Researcher: The target is a histidine phosphatase family protein from Tetrasphaera.

Target sequence: MSLHCPATLYIARHGDAEYTHAHVMSDEGGWLTETGQVQVTECAHDLADRRIAAVYSSPMQRAVESGVLASSELSVRHRELAGLEEIRVGERAGQPWNDPVTREVYDAWFRGDLDARIPGGESGAEVVARFREALATIADQHRGEQVLIFTHGGIMSLVVPRLAINVRDDLAYLQFVPNAVPARVEAGDEDWRVISWPGSASKDVV

Starting binder sequence: MDDDDDRNERYFEYARRHAERFFPSLEPARENGIASDKDEEIFIVAEAFLNSSDPEDAERYLERFLELFGGQFI

In silico complex, binder last:
């Protein structure tokens, strides 16, 4: 067995979800809709021949439900892992989805100003660090294996491209991220590579 | 051309660039996934923005698009 086999990470946004307060930003809640359950089931079916070794998820309810459903379909273990949670909105919780304060911070991060901070929430640097650590933990435990990981649209868009050597850091800026359609990432010992991104044609990655 | 005309031109140029980044991501997303009702509303509004010739309609569709698209971070 090669000591340098990469882990293959299938990193997906949780299935379509519903929230107690659908009109405002929140750091909590959410559960899969019927559509979300179908999306996750189809994701698992599309990966059935990939020999997925395990399913990981963010500890947020909508991601846990995605992980539990997919792991049942694939007949593998599901584990929650801290660090995979969505970007926290902090003091902006309760504001409309198009909150200009949060949107300007998000835009600043994609321009490279990772020290910008959502008030009472996280800086870009803090978000990158925790997500990198969580993904690296998974990759280290699954060298030569393939795993499915359910997380969130915002954090995967900000961070996954930044971890890879073969794509621009802003690959996913303003791109739509479909629910339960994984990015495929090869996580080597030294270099990570995005093999496919769910909202991009293969030519934009490879 | 006065300041209001310059501001409107810059606004629409900025908005068009947002849509240009978003639109190419739609076809792969639709081919690889199952769109929810929320996703379909985003797609409809984005298309309406790009097809608008009336500045008031274009502005309204863009504001709606930004509102709906922000939801993907949740």
């Amino acid at each position: 067995m090669s000591l340098h086999c990469p882990a293959t990470l299938y990193i997906a946004r949780h299935g379509d979800a519903e929230y107690t307060h659908a009109h405002v930003m929140s750091d909590e809640g959410g559960w899969l809709t019927e559509t979300g359950q179908v999306q996750v089931t189809e994701c698992a079916h599309d990966l059935a021949d990939r020999r997925i070794a395990a399913v990981y998820s963010s500890p947020m309810q909508r991601a846990v439900e995605s992980g539990v459903l997919a792991s049942s379909e694939l007949s593998v273990r599901h584990r929650e892992l801290a660090g995979l949670e969505e970007i926290r909105v902090g003091e902006r919780a309760g504001q409309p989805w198009n909150d200009p304060v949060t949107r300007e911070v998000y835009d600043a991060w994609f321009r490279g100003d990772l020290d910008a901070r959502i008030p009472g929430g996280e800086s870009g640097a803090e978000v990158v660090a925790r997500f990198r650590e969580a993904l690296a933990t998974i990759a280290d435990q699954h060298r030569g294996e393939q795993v499915l990981i359910f997380t969130h649209g915002g954090i995967m868009s900000l961070v996954v491209p930044r971890l890879a050597i073969n794509v621009r850091d802003d690959l996913a800026y303003l791109q739509f991220v479909p629910n339960a359609v994984p990015a495929r990432v090869e996580a080597g010992d030294e270099d990570w590579r995005v093999i496919s991104w769910p909202g991009s044609a293969s030519k934009d990655v490879v | 051309m006065d300041d209001d005309d310059d501001r409107n031109e810059r606004y629409f140029e900025y908005a068009r660039r947002h849509a240009e980044r978003f639109f190419p991501s739609l076809e792969p997303a639709r081919e690889n996934g199952i769109a929810s009702d929320k996703d379909e509303e985003i797609f409809i509004v984005a298309e309406a923005f790009l097809n608008s010739s009336d500045p008031e309609d274009a502005e309204r569709y863009l504001e709606r698009f930004l509102e709906l698209f922000g939801g993907q971070f949740i």

Modeller: All structures and binding outcomes here come from predicting and scoring complexes, not from measurement.

Researcher: The first design swaps the binder's S to V at position 25, F to R at position 43 and E to V at position 67, one in each helix. What happens?

Modeller: It is predicted to bind more weakly than the start, which stays the running best. Binder S25 hydrogen-bonds to the backbone of target F176, which valine's side chain cannot do, and R43 gives up phenylalanine's contact with that same residue. V67 lies against target W97 as well as N98, but the pose shifts. Loosening the hold on target F176 is a plausible cost.

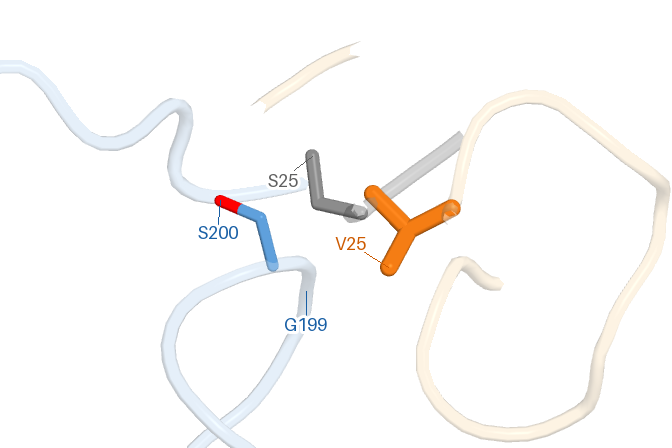
S to V at position 25 near target G199 and S200, with the old binder overlaid on the new pose, the old side chain gray, the new one orange and target residues blue. These views use one predicted model apiece and draw its polar contacts as dashes; the text follows the consensus of the predictions, so the two can differ.

Researcher: What about P to Y at position 28 in helix 1, with E to Y at position 67 and F to E at position 69 in helix 3?

Modeller: Predicted affinity falls sharply. In the running best, binder P28 rests on target S200 and A201, E67 on target N98, and F69 on target L174 and Q175. A charge may suit that leucine poorly, but the variant has no reliable placement to check this against.

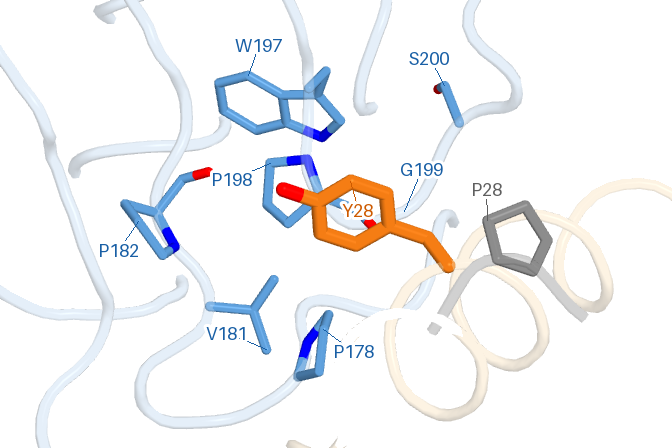
P to Y at position 28, overlaid on the earlier pose, near target P198, G199 and S200.

Researcher: And K to G at position 38 in helix 2, plus Q to F at position 72 and F to I at position 73 near the C-terminus?

Modeller: That design comes out behind in the prediction, in a different pose. Glycine loses lysine's salt bridge to target D16, and F72 loses glutamine's hydrogen bonds to the backbone of target Q175 and V177. Where binder F73 sits against target Y106 and G154, the smaller isoleucine only grazes the site. Any of these losses could matter.

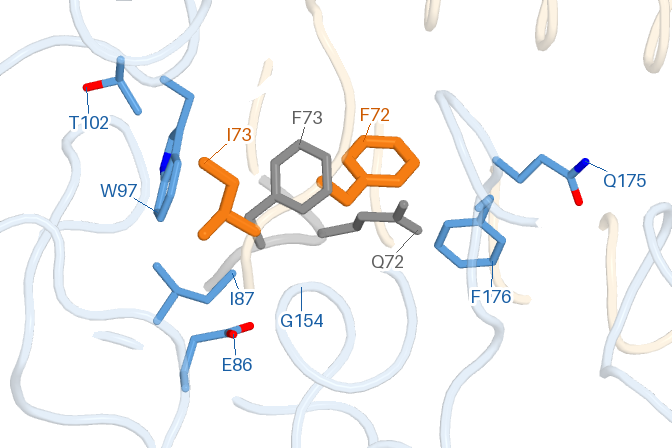
Q to F at position 72 and F to I at position 73, with target E86, G154 and Q175.

Researcher: How does P to F at position 28 fare alongside I to V at position 42 in helix 2?

Modeller: It is far inferior by the score, and its docking is uncertain. Binder I42 only brushes target F176 beforehand, so replacing the compact proline beside target S200 with a bulky ring looks the bigger disturbance, though neither swap is tested alone.

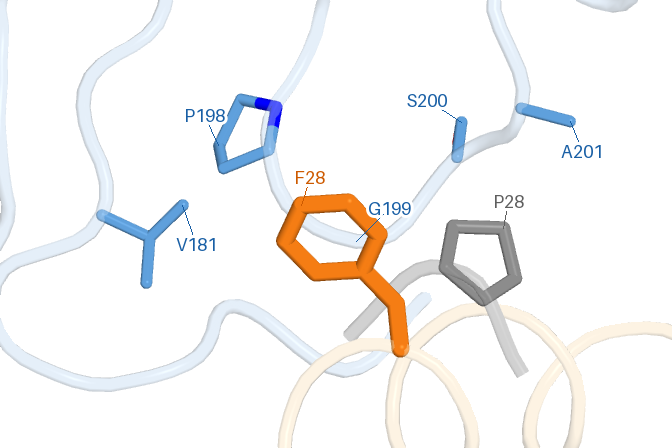
P to F at position 28, with target V181, S200 and A201.

Researcher: Suppose we take E to I at position 63 in helix 3 and I to Y at position 74, the chain's end.

Modeller: Predicted affinity falls. Binder Y74 keeps contact with target Y19, M25 and W97 and adds hydrogen bonds to the backbone of target V24 and S26. However, its own backbone no longer bonds to target Y19, and binder positions 63 and 67 lose touch with target N98. New local bonds need not improve the whole interface.

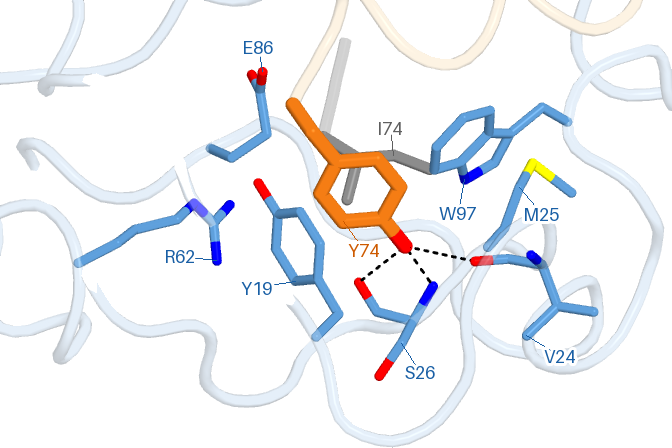
I to Y at position 74 among target Y19, V24, S26 and W97.

Researcher: What of S to N at position 36, in the loop after helix 1, with E to K at position 67 and F to M at position 73?

Modeller: This one is predicted to bind much more weakly, without a trustworthy pose. The swaps replace a serine hydrogen-bonded to target D16, a glutamate against target N98 and a ring against target Y106. Flexible methionine may be a poor substitute for that ring, but the effects cannot be separated.

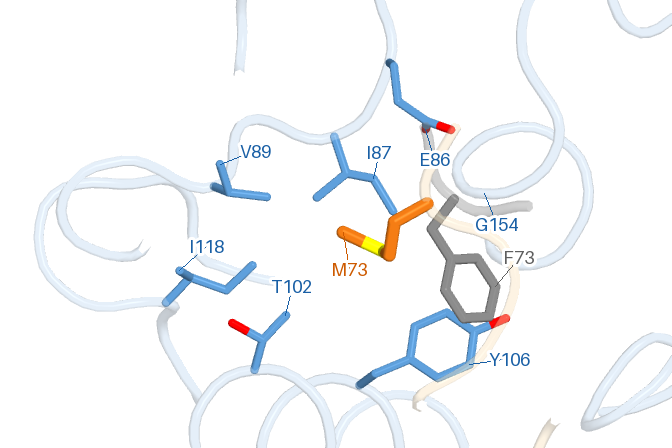
F to M at position 73, with target I87, Y106 and G154.

Researcher: Now P to N at position 28, D to R at position 39 in helix 2, and L to T at position 66 in helix 3?

Modeller: It lands far behind in the prediction, and where it sits is unresolved. Binder D39 originally lies against target F176, while L66 just skims target N98. A longer, oppositely charged side chain at 39 could be disruptive, as could losing the proline.

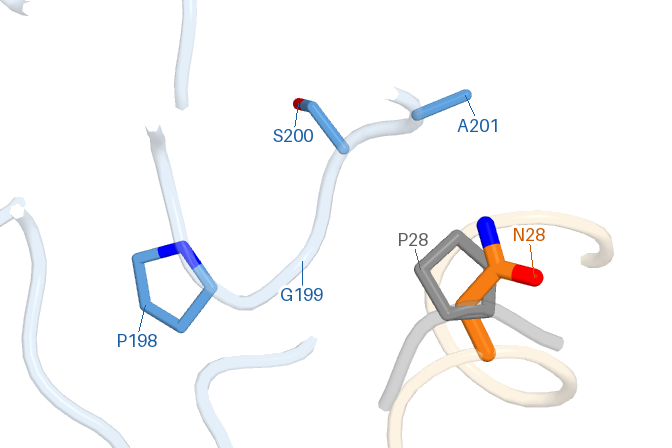
P to N at position 28, overlaid on the earlier pose, beside target G199, S200 and A201.

Researcher: How about Y to I at position 14 in helix 1, D to E at position 39 and L to M at position 68 in helix 3?

Modeller: Predicted affinity drops steeply, leaving no dependable pose. In the running best, binder Y14 has only glancing contact with target R103 and D107, and L68 with target W97. Glutamate preserves the charge at 39, so if that swap is responsible, charge alone is not enough beside target F176.

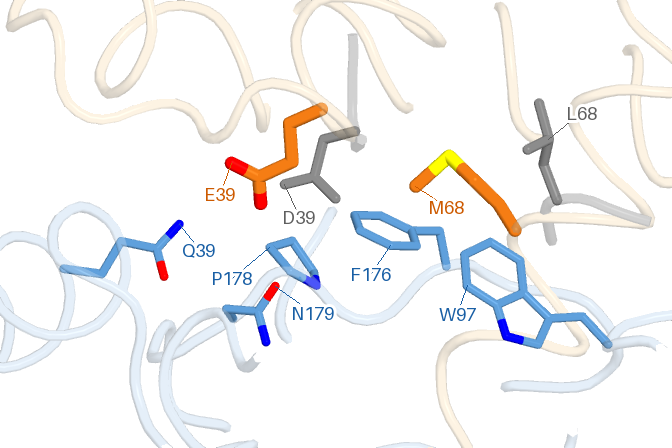
D to E at position 39 and L to M at position 68, with target W97, F176 and P178.

Researcher: And L to M at position 68 paired with G to D at position 33, in the loop after helix 1?

Modeller: By the score it is greatly inferior, and it cannot be placed with confidence. Binder G33 hardly reaches target V181, and L68 is just as peripheral, so contacts do not explain this. Glycine may allow a loop shape that aspartate resists.

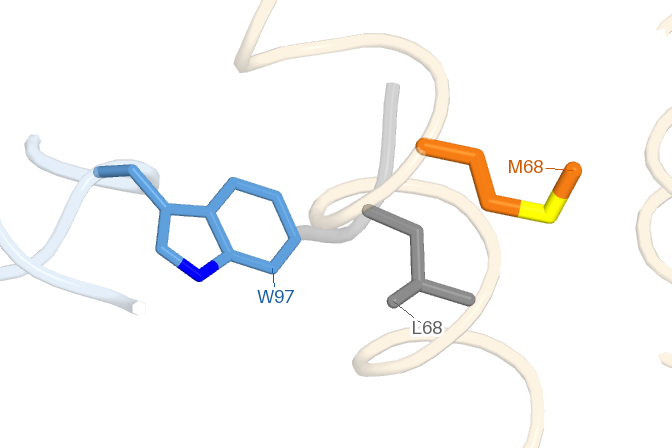
L to M at position 68 beside target W97.

Researcher: Within helix 1, what follows from Y to K at position 14, H to M at position 18 and N to A at position 32?

Modeller: The design is predicted to bind more weakly, so the start is still the running best. Binder K14 gains a salt bridge to target D107, and M18 keeps histidine's contact with target L174. But A32 lets go of target V181, and binder S25, P28 and A29 also shed contacts, which may outweigh the new charge pair.

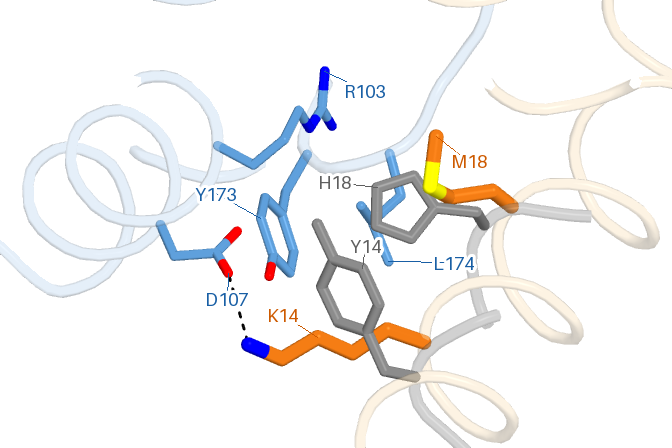
Y to K at position 14 and H to M at position 18 near target D107 and L174, with the old binder overlaid on the new pose.

Researcher: What about G to Q at position 71, late in helix 3, and I to R at position 74?

Modeller: Predicted affinity rises, and both swaps enter the running best. Binder Q71 leans on target W97, which glycine only grazes, and its backbone bonds to target R13. R74 stays against target Y19 and W97 and reaches the backbone of target A22, while its own backbone bonds to target R13, H14 and E86. Long side chains with polar tips seem suited to this mixed aromatic and polar site, though the credit is shared.

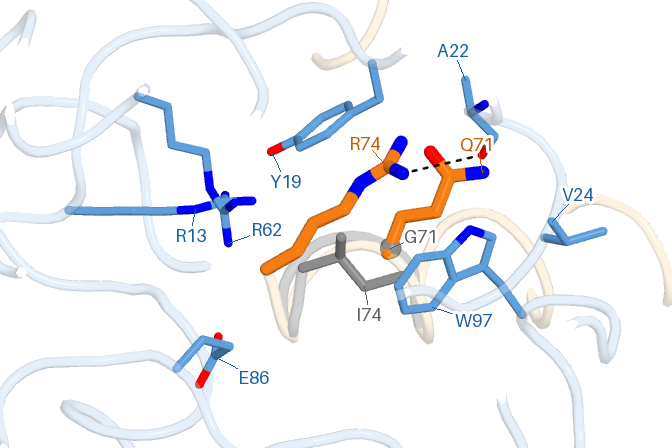
G to Q at position 71 and I to R at position 74, with target R13, Y19, A22, E86 and W97.

Researcher: From there, R to N at position 21 in helix 1, I to L at position 34 in the following loop, and F to Y at position 73?

Modeller: It is about level by the score, so nothing is carried forward. Binder N21 loses arginine's bond to the backbone of target Y173. L34 keeps its backbone bond to target Q39, and Y73 holds target Y106 and G154 but not I87 or F110. New contacts, such as binder I42 on target F176, may offset the losses.

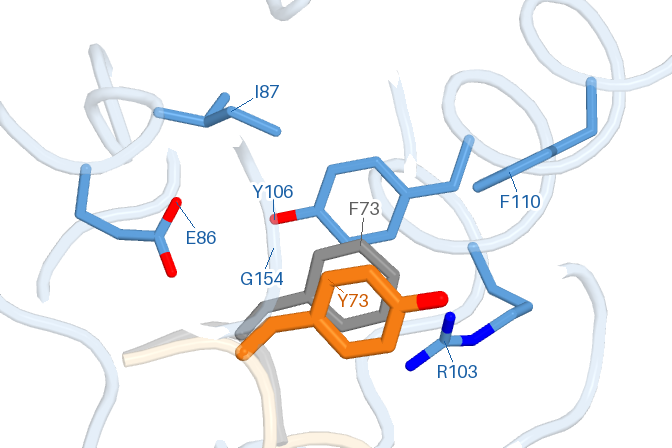
F to Y at position 73, with target I87, Y106, F110 and G154.

Researcher: What if R to N at position 21 and F to Y at position 73 come with E to V at position 67 instead?

Modeller: That combination comes out behind the running best in the prediction. Binder V67 settles against target N98, but N21 again lacks the bond to target Y173, Y73 misses target F110, and Y14 parts from target D107. The contacts do not clearly show why this fares worse than the previous design.

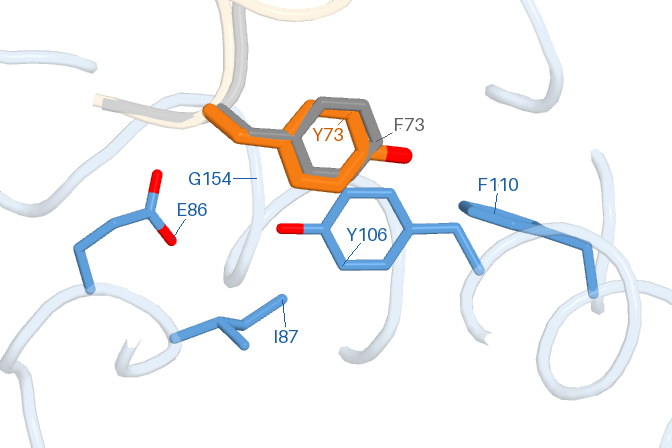
F to Y at position 73 near target E86, I87, Y106 and F110.

Researcher: And S to N at position 25, P to Q at position 28 and D to N at position 39?

Modeller: Much weaker binding is predicted. Binder positions 25 and 39 both lose their hold on target F176, and Q28 loses proline's contact with target G199. None of the three amides finds a firm partner, suggesting that they fit this largely nonpolar patch poorly.

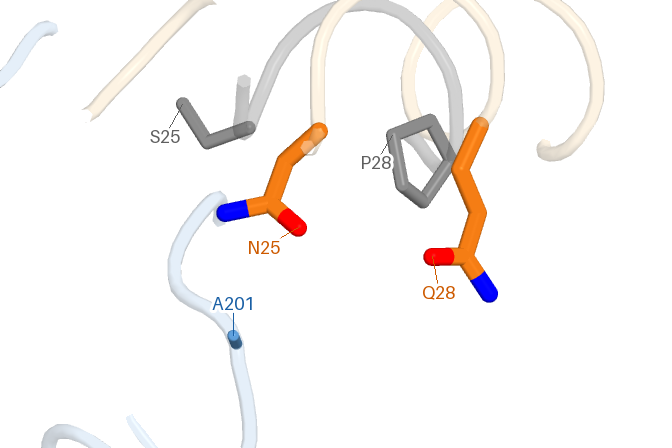
S to N at position 25 and P to Q at position 28 near target A201, with the old binder overlaid on the new pose.

Researcher: Along helix 1, how do H to R at position 18, R to N at position 21 and S to V at position 25 fare?

Modeller: The design is predicted to bind far more tightly and becomes the running best. Binder R18 keeps contact with target L174 and adds a bond to the backbone of target Q175. N21 bonds to the target backbone at L174, where arginine uses Y173. V25 trades serine's hydrogen bond for contact with target F176, P178 and G199. Polar groups thus meet exposed backbone while valine covers nonpolar surface. N21 and V25 both appear in earlier designs that fall behind, so the gain may depend on R18 or on the combination.

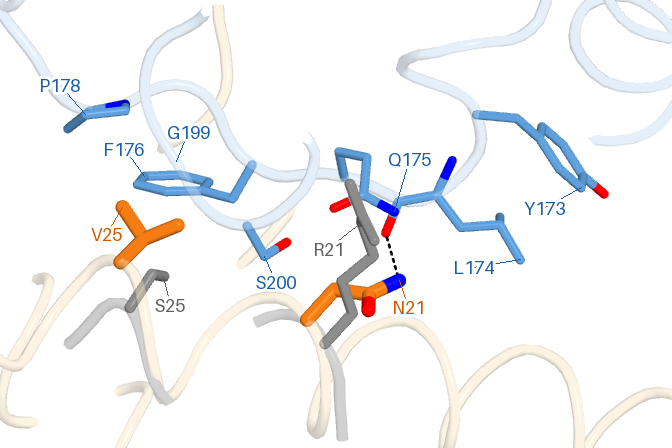
R to N at position 21 and S to V at position 25 by target L174, F176 and P178, with the old binder overlaid on the new pose.

Researcher: On that background, Y to I at position 14, I to L at position 34 and E to V at position 67?

Modeller: It is superior by the score, and all three swaps join the running best. Binder L34 keeps the backbone bond to target Q39 and now nestles against target V38, Q39 and E42. V67 firms up a faint contact with target N98, while I14 gives up tyrosine's contact with target R103. Binder I42 and F65 also close in on target F176. Snugger packing may explain the gain, but each swap also occurs in a design that fails to improve, so context seems to matter.

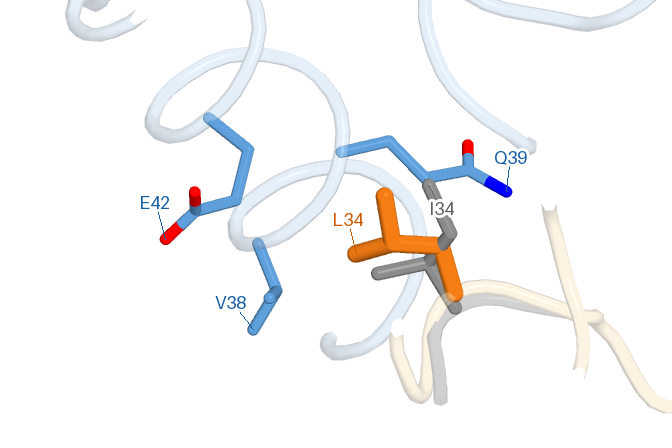
I to L at position 34, with target V38, Q39 and E42.

Researcher: What about F to V at position 12 in helix 1, I to R at position 42 and L to Y at position 66?

Modeller: Predicted affinity falls a long way, and the binder adopts another pose. Binder R42 leaves target F176 for target V64 and a salt bridge with E80, suggesting that a charge is ill suited to isoleucine's place by the ring. Y66 loses leucine's light contacts around target W97. Position 12 has no lasting target contact either way, though it could affect the fold.

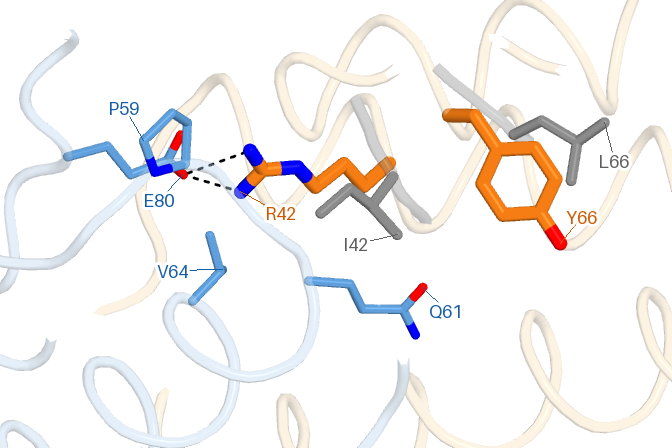
I to R at position 42 and L to Y at position 66, with target V64 and E80 and the old binder overlaid on the new pose.

Researcher: Which design is best overall?

Modeller: The one carrying binder I14, R18, N21, V25, L34, V67, Q71 and R74. It comes out far ahead of the start in the prediction, with a confidently modelled interface.

Its sequence: MDDDDDRNERYFEIARRRAENFFPVLEPARENGLASDKDEEIFIVAEAFLNSSDPEDAERYLERFLVLFGQQFR

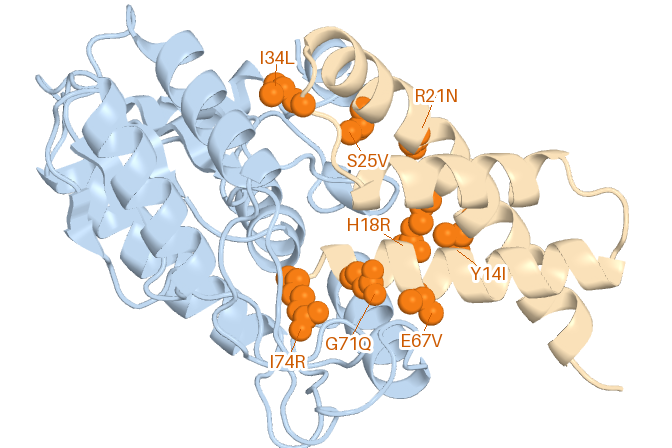
The whole final complex, with the target pale blue, the binder pale orange and side chains that differ from the start as orange spheres.

Researcher: So what does this target want from a binder?

Modeller: The predictions favor a grip on the target loop from Y173 to P178. Its backbone takes hydrogen bonds from polar side chains, here binder R18, N21 and Q72. Target F176 is covered by hydrophobic binder F22, I42, F65 and F69, and target P178 by binder V25.

At the binder's C-terminus, they favor Q71 against target W97, an aromatic ring at 73 against target Y106, and R74 along target Y19 and W97, its backbone bonded to target R13, H14 and E86. Elsewhere, aliphatic binder L34 meets the target helix around Q39, and positively charged binder K38 pairs with target D16.

They disfavor putting charges in place of the binder's hydrophobic residues at 42, 43 and 69. Every design that replaces binder P28, D39 or L68 also falls far behind, so these are safest left alone. Because the swaps all come in groups, these preferences are inferred from combinations and are not established for any single residue.